Researcher: The target is a Campylobacter chemotaxis phosphatase CheX-like domain-containing protein, or one domain of it: MLNAINYATKHFCSDIFGYKLEEGKSLGKDLYGASIPIYKDGEEIQFYLYFKKETLELFVDKLFNKEEGKKTDLGDLSREVANQIVGYAKNLLNDNNNGNYKLGTPEFLGKVERFPVRLEKSQIFKMKNKTFKIGYKRA

The starting design is a 94-residue minibinder: PSEEELRELRAERRRLAEMDLQILLRLVRLRARRMGVGEARIERGLAAVRRKLAGAFERAVYEGKKQEFSKALREVIEKVRNTLAAGGDIEKAL

Modelled complex:
Amino acid sequence: MLNAINYATKHFCSDIFGYKLEEGKSLGKDLYGASIPIYKDGEEIQFYLYFKKETLELFVDKLFNKEEGKKTDLGDLSREVANQIVGYAKNLLNDNNNGNYKLGTPEFLGKVERFPVRLEKSQIFKMKNKTFKIGYKRA
Amino acid sequence: PSEEELRELRAERRRLAEMDLQILLRLVRLRARRMGVGEARIERGLAAVRRKLAGAFERAVYEGKKQEFSKALREVIEKVRNTLAAGGDIEKAL
């Protein structure tokens, strides 16, 4: 599970967007949160992604010019990033383990001062010294 | 490697390359919709993206050139961003 999400995260950030992804040590404050579940055989696994604003702006810089970037809804972007990363991880899990995981609907969890969720497993990442966290817990 | 092993390898590569292409197409659609581009023009733009990447896609599948394909994806992301920022048409730019 964690290996699939780490691979998907590196793939999304580095292969698609060209950023060098490194392990981070601390997440910091003032975060944008998104969640998305995957389902298999009645089991639900909820994924949580929390980004610094500046982390989301790295994706914005690749997708939009400066003027449009200022108008970007970071909640919508957080949901889309969650959908892409976890969707990729779900497909990897299905291919490698003959699984039948199904992807649920991403949700924006709002802006939060601190990371609010205890996770079964997680990883902090950084790219260009901007941090985010991704992890999961079983329901 | 056997014919079956090659077939399976290429099938896996194709699945992975198609997932990457779908990521790109969704990002392009997201960007174009925010600029107010009409749906018919968006679909023509997406078709042009597929055509632009067709060679790199096939080389990723048959020759294992995943890094070439990833670079091509990134170049398209940047080209679309710049084209739409200038008010241009994705299909014509590609």

What is the site like?

Modeller: It is mostly helical. The target offers hydrophobic side chains such as Ile16, Phe17, Leu63, Phe64 and Tyr88, polar His11 and Gln84, and acidic Asp15, Glu80 and Asp95. Every structure and binding effect here is computed rather than measured.

Researcher: True or false: R26N in binder helix 1, with I77W in helix 3, boosts affinity.

Modeller: False; predicted affinity goes down. The mutant loses a positive charge and gains a bulky ring. Neither it nor the start can be placed reliably on the target, so contacts offer no explanation.

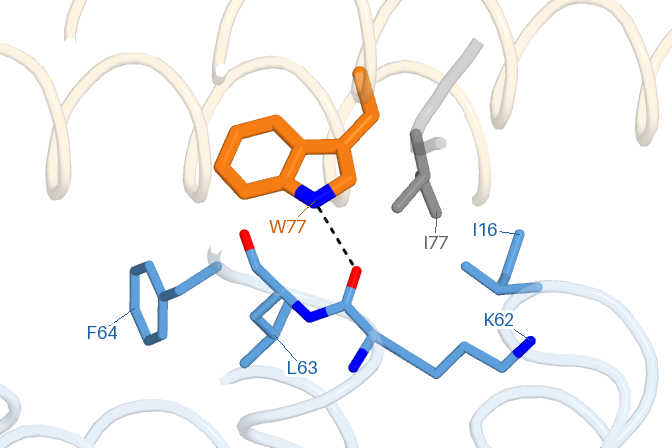
I77W is shown near target Ile16, Leu63 and Phe64, with the old side chain gray, the new one orange and target residues blue. Only one of the repeated predictions is pictured each time, with dashes for its possible hydrogen bonds; only those that persist from model to model count as bonds in the text.

Researcher: Does a mutant with M19L, D20L and R34Y in helix 1, plus R81A in helix 3, bind more tightly or more loosely than the start?

Modeller: More loosely, by prediction. Charged side chains give way to neutral ones and methionine to branched leucine, and the binding position stays uncertain.

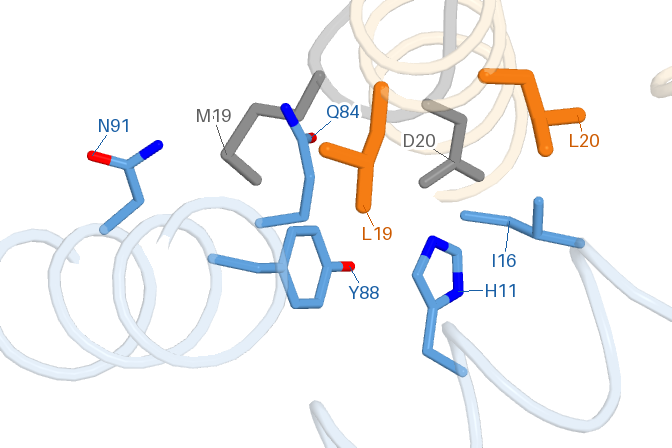
M19L and D20L are shown near target His11, Gln84 and Tyr88.

Researcher: Give me a call on I23S and M35Y in helix 1, with L73D and R74F in helix 3: keep, cut, or indifferent?

Modeller: Cut; modelled binding worsens. Serine and aspartate generally suit helices poorly, but without a dependable pose the cause is open.

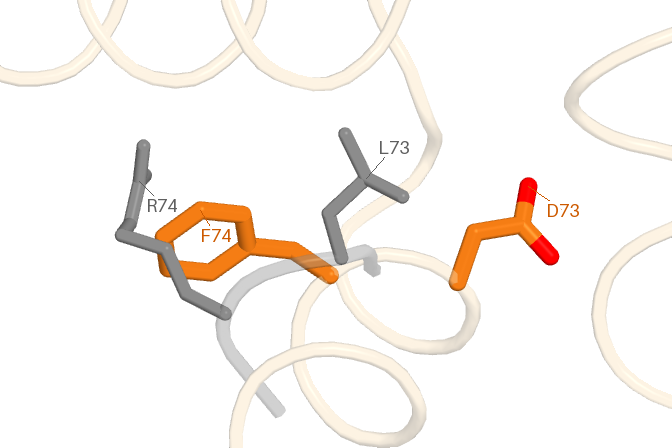
R74F and L73D are shown with the old binder laid onto the new pose and no target residue close enough to draw.

Researcher: Do R15A, R26K and R34E in helix 1, together with R81K, make a stronger or weaker binder?

Modeller: Weaker, in the prediction. Each swap replaces an arginine, lowering the overall positive charge, and no clear interface emerges.

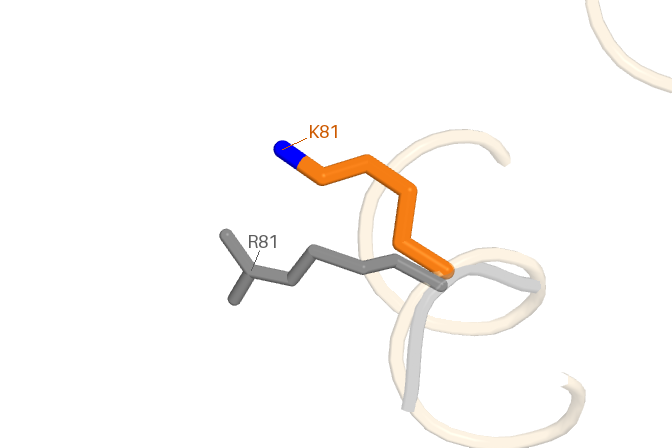
R81K is shown with the old binder laid onto the new pose and no target residue within drawing range.

Researcher: True or false: L73W alone raises affinity.

Modeller: False; computed affinity falls. Helix 3 gets a much larger side chain, but its contacts are too uncertain to interpret.

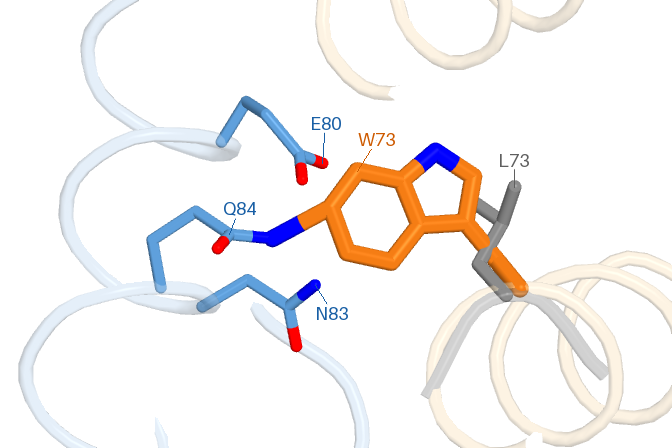
L73W is shown near target Glu80, Asn83 and Gln84, with the old binder laid onto the new pose.

Researcher: Is binding tighter or looser with L16A in helix 1, I77K and R81K in helix 3, and L94I at the tail?

Modeller: It is predicted to be looser, so the start remains the best design so far. Binder positions 16 and 77 become less hydrophobic, though there is no trustworthy pose to say whether that matters.

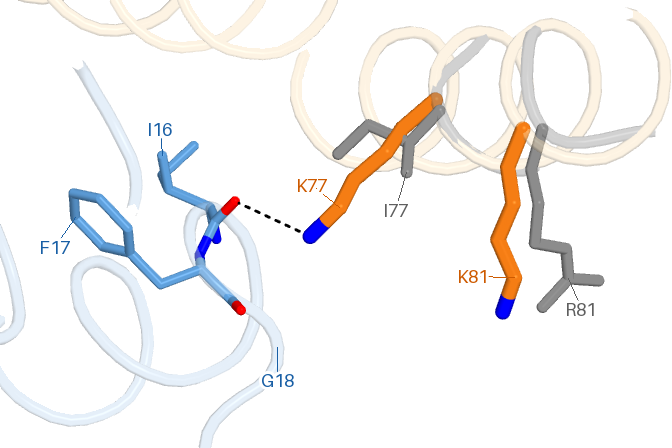
R81K and I77K are shown near target Ile16, Phe17 and Gly18, with the old binder laid onto the new pose.

Researcher: R26L alone: keep, cut, or indifferent?

Modeller: Cut; expected binding worsens. Arginine fares better here than a hydrophobic leucine, although the unsettled placement hides why.

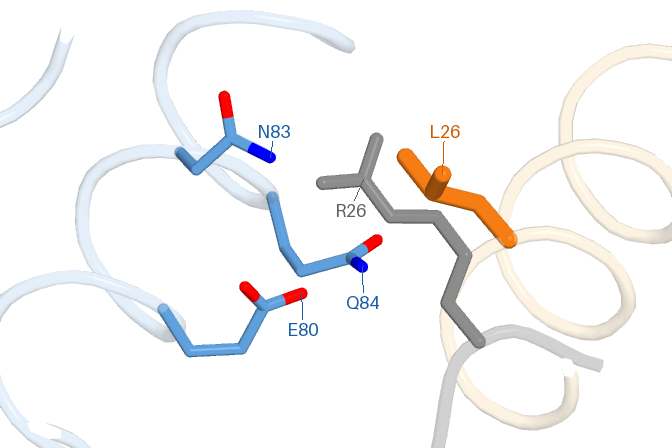
R26L is shown near target Glu80, Asn83 and Gln84.

Researcher: With I23Q and R81K, is the binder stronger or weaker?

Modeller: Stronger, by prediction, and this becomes the best design so far. A well-defined pose now appears. Binder Gln23 hydrogen-bonds to target His11 and the Gln84 backbone, as an isoleucine side chain cannot, and rests against Tyr88. Binder Lys81 hydrogen-bonds to the backbone of target Asp61 and lies along Leu63 and Phe64. The swaps arrive together, so neither takes sole credit.

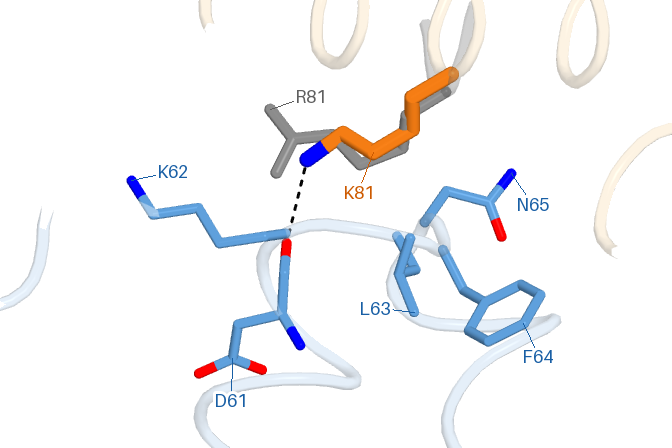
R81K is shown near target Asp61, Leu63 and Phe64.

Researcher: True or false: K81V boosts affinity further.

Modeller: False; predicted affinity drops, and the pose becomes uncertain again. Valine is short and has no amine to offer target Asp61, which suggests that lysine's reach and polar tip matter.

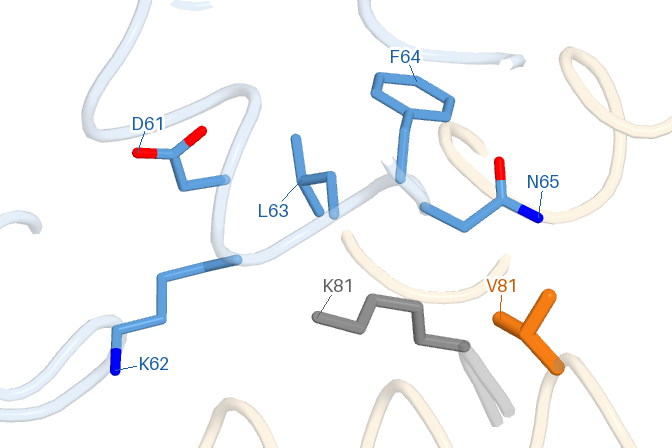
K81V is shown near target Asp61, Leu63 and Phe64, with the mutant laid onto the earlier design's pose.

Researcher: Does M19W bind more tightly or more loosely than the best design so far?

Modeller: Far more tightly, as modelled, and it is carried forward. Binder Met19 lies against target Tyr88, Asn91 and Leu92. Tryptophan instead covers Gln84, Gly87 and Tyr88 and hydrogen-bonds to the Gln84 backbone. Its flat ring plausibly suits the space over a glycine. Binder Leu16 also gains contact with target Tyr88, while binder Asp20 and Gln23 lose their hydrogen bonds to the target.

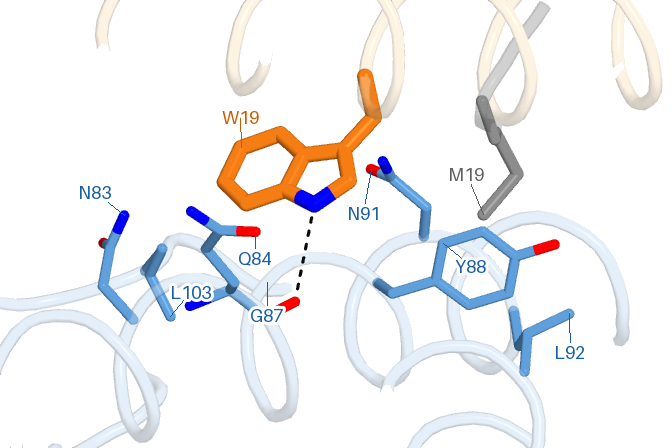
M19W is shown near target Gln84, Gly87 and Tyr88.

Researcher: Your call on R26Q: keep, cut, or indifferent?

Modeller: Cut; computed binding worsens sharply. Binder Arg26 forms a salt bridge with target Glu80, whereas the shorter, neutral glutamine only grazes Glu80 and Gln84. Losing that charge pair is the likely cost.

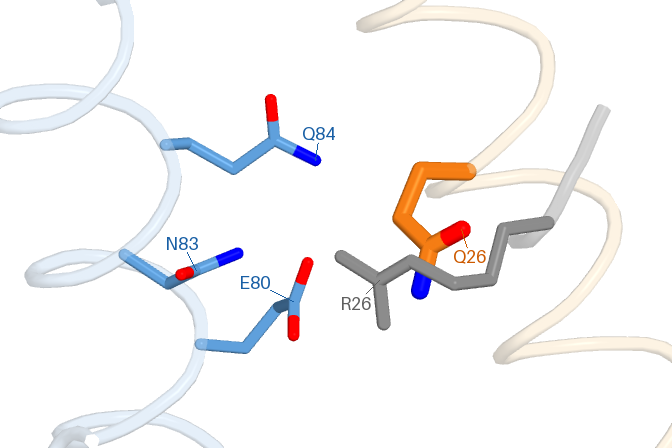
R26Q is shown near target Glu80, Asn83 and Gln84.

Researcher: Does L16R, with S70D in helix 3, give a stronger or weaker binder?

Modeller: Much weaker, by prediction. Binder Arg16 keeps leucine's contacts with target Tyr88 and Leu92, drops Asn91 and adds a salt bridge to Asp95. Binder Asp70 touches target Asp15 as serine does, but brings like charges together. That repulsion may contribute, as may the contact lost between binder Arg74 and target Phe17, but neither swap is isolated.

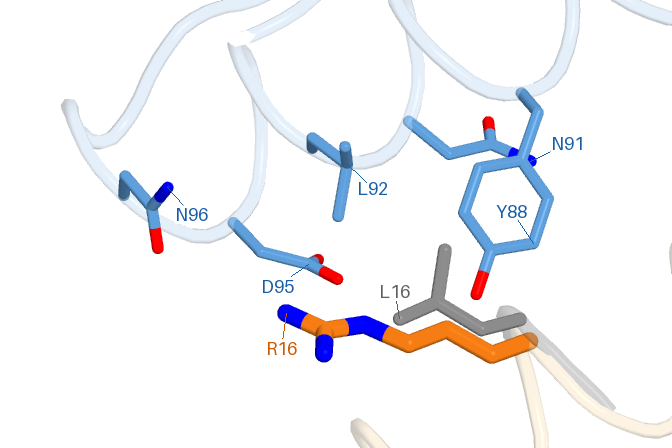
L16R is shown near target Tyr88, Leu92 and Asp95.

Researcher: True or false: S70L improves affinity.

Modeller: False; modelled affinity goes down. Leucine reaches target His11 as well as Asp15. Binder Lys66 gives up its hydrogen bond and salt bridge to those residues and bonds to target Tyr7 instead, while binder Asp20 leaves target Tyr88. These mixed changes don't single out a cause.

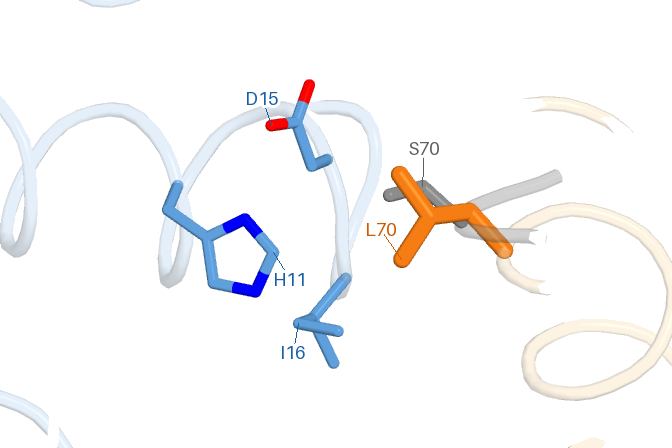
S70L is shown near target His11, Asp15 and Ile16.

Researcher: Is the mutant with R74K and K81D a tighter or looser binder?

Modeller: Far looser, in the prediction, with no reliable pose. Before the swaps, binder Arg74 hydrogen-bonds to the backbone of target Asp15 and lies over Ile16 and Phe17, which lysine may not reproduce. Aspartate cannot replace binder Lys81 as a hydrogen-bond donor to the target backbone. Either swap could be responsible.

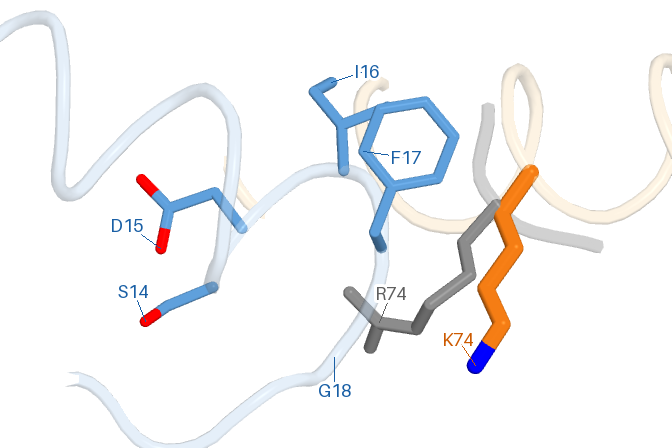
R74K is shown near target Asp15, Ile16 and Phe17.

Researcher: Keep, cut, or indifferent on Q23I?

Modeller: Cut; predicted binding is much worse. This isolates the value of binder Gln23, but the contacts explain little: both residues touch target Gln84, and alongside binder Trp19 the glutamine has no hydrogen bond to the target to lose. Nearby, binder Asp20 and Leu27 change partners, so helix 1 may sit differently.

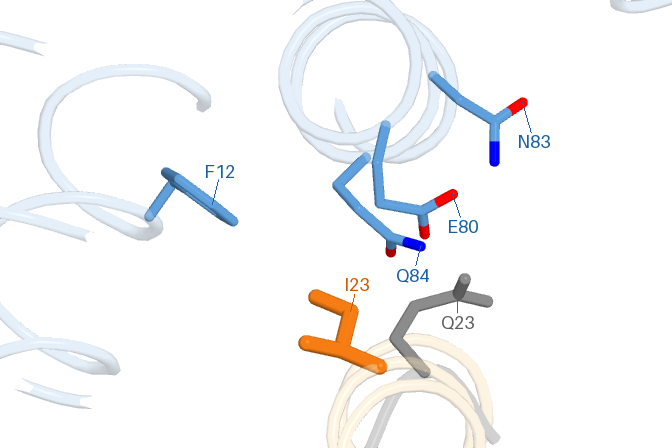
Q23I is shown near target Phe12, Glu80 and Gln84.

Researcher: With K66N and A85I, both in helix 3, is the result stronger or weaker?

Modeller: Far weaker, as computed. Binder Lys66 lies against target Tyr7, hydrogen-bonds to His11 and pairs with Asp15, while asparagine makes no lasting contact. Binder position 85 touches target Asn65 either way. Losing the lysine seems the likelier cause, though the pair leaves that unproven.

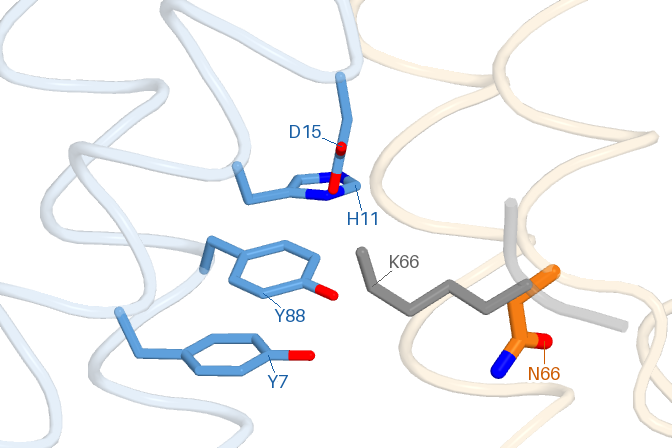
K66N is shown near target Tyr7, His11 and Asp15.

Researcher: True or false: W19M, L30F and R34M, all in helix 1, boost affinity.

Modeller: True, predicted affinity goes up, and all three are carried forward. Binder Leu30 has no consistent partner, but the larger Phe30 reaches target Asp76, Leu77 and Glu80. Binder Met34 trades arginine's salt bridge with target Glu68 for packing against Phe64. Binder Met19 returns to target Tyr88, Asn91 and Leu92, and binder Asp20 and Gln23 regain their hydrogen bonds. Since tryptophan wins as a single swap, the other changes may be outweighing its loss.

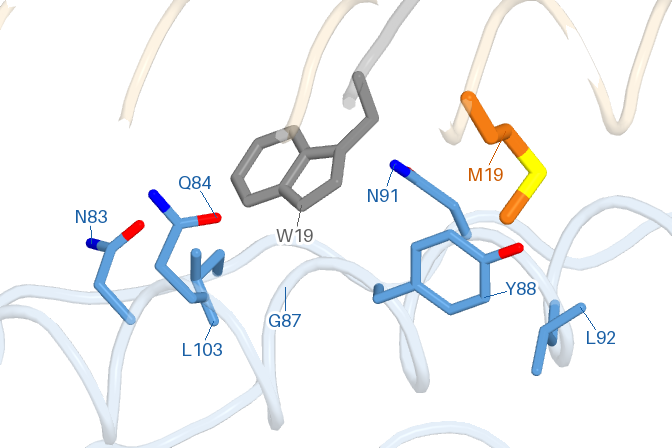
W19M is shown near target Tyr88, Asn91 and Leu92.

Researcher: Does adding R31M and M34N in helix 1, with S70H and L73I in helix 3, tighten or loosen binding?

Modeller: It is predicted to tighten binding, and the swaps stay. Binder Met31 keeps contact with target Leu63 but gives up arginine's backbone hydrogen bond there, its Phe64 contact and its Glu68 salt bridge. Binder Asn34 still touches target Phe64, and binder Ile73 settles against target Ile16, which leucine only brushes. Binder Leu27 and Phe30 gain contacts too, so closer packing may explain the result.

Binder His70 adds target His11 to serine's Asp15 contact, and binder Lys66 loses its salt bridge. Both things also happen with S70L, so histidine cannot be credited on these contacts alone.

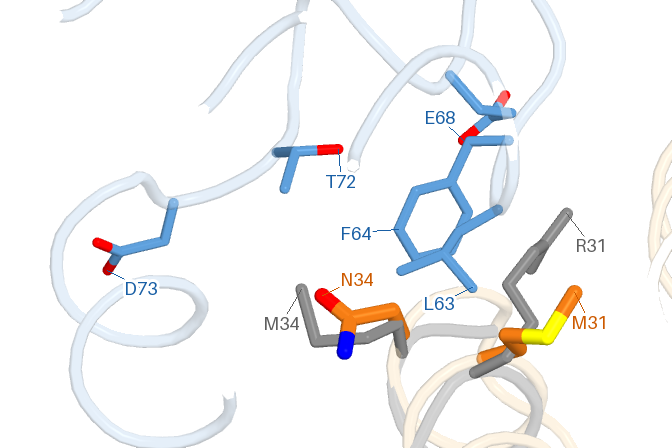
R31M and M34N are shown near target Leu63, Phe64 and Glu68.

Researcher: Which design is best overall?

Modeller: That last mutant, predicted to bind far better than the start. It carries I23Q, L30F, R31M, R34N, S70H, L73I and R81K: PSEEELRELRAERRRLAEMDLQQLLRLVRFMARNMGVGEARIERGLAAVRRKLAGAFERAVYEGKKQEFHKAIREVIEKVKNTLAAGGDIEKAL

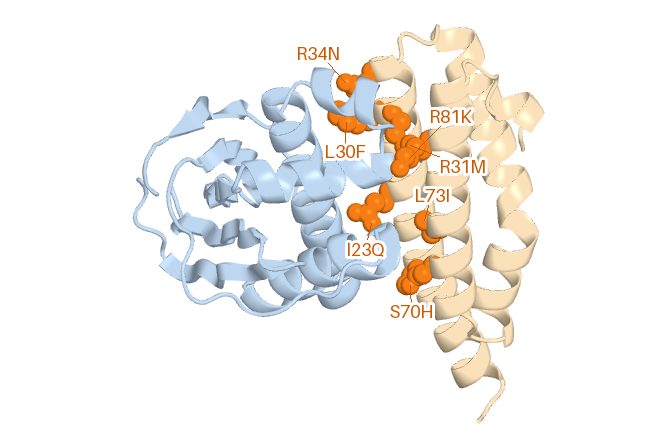
The final complex is shown with the target pale blue, the binder pale orange and side chains that differ from the start as orange spheres.

Researcher: What does this target want from a binder?

Modeller: The predictions favor long polar side chains working alongside hydrophobic packing on helices 1 and 3. Single swaps support glutamine at binder position 23, near target Gln84, arginine at 26 to pair with target Glu80, and lysine at 81 to reach the backbone of target Asp61. Binder Lys66 and Arg74 also look important, though only from paired swaps.

Binder position 19 suits a large hydrophobic residue against target Tyr88: tryptophan is favored in the direct comparison, while methionine serves in the best design. Grouped swaps support binder Phe30 against target Leu63, Phe64 and Leu77, binder Met31 against target Leu63, and binder Ile73 against target Ile16.

The predictions disfavor shorter neutral residues at binder positions 26 and 81, isoleucine at 23 and leucine at 70. With less certainty, they also argue against acids at 70 and 81, which face target Asp15 and the Asp61 backbone.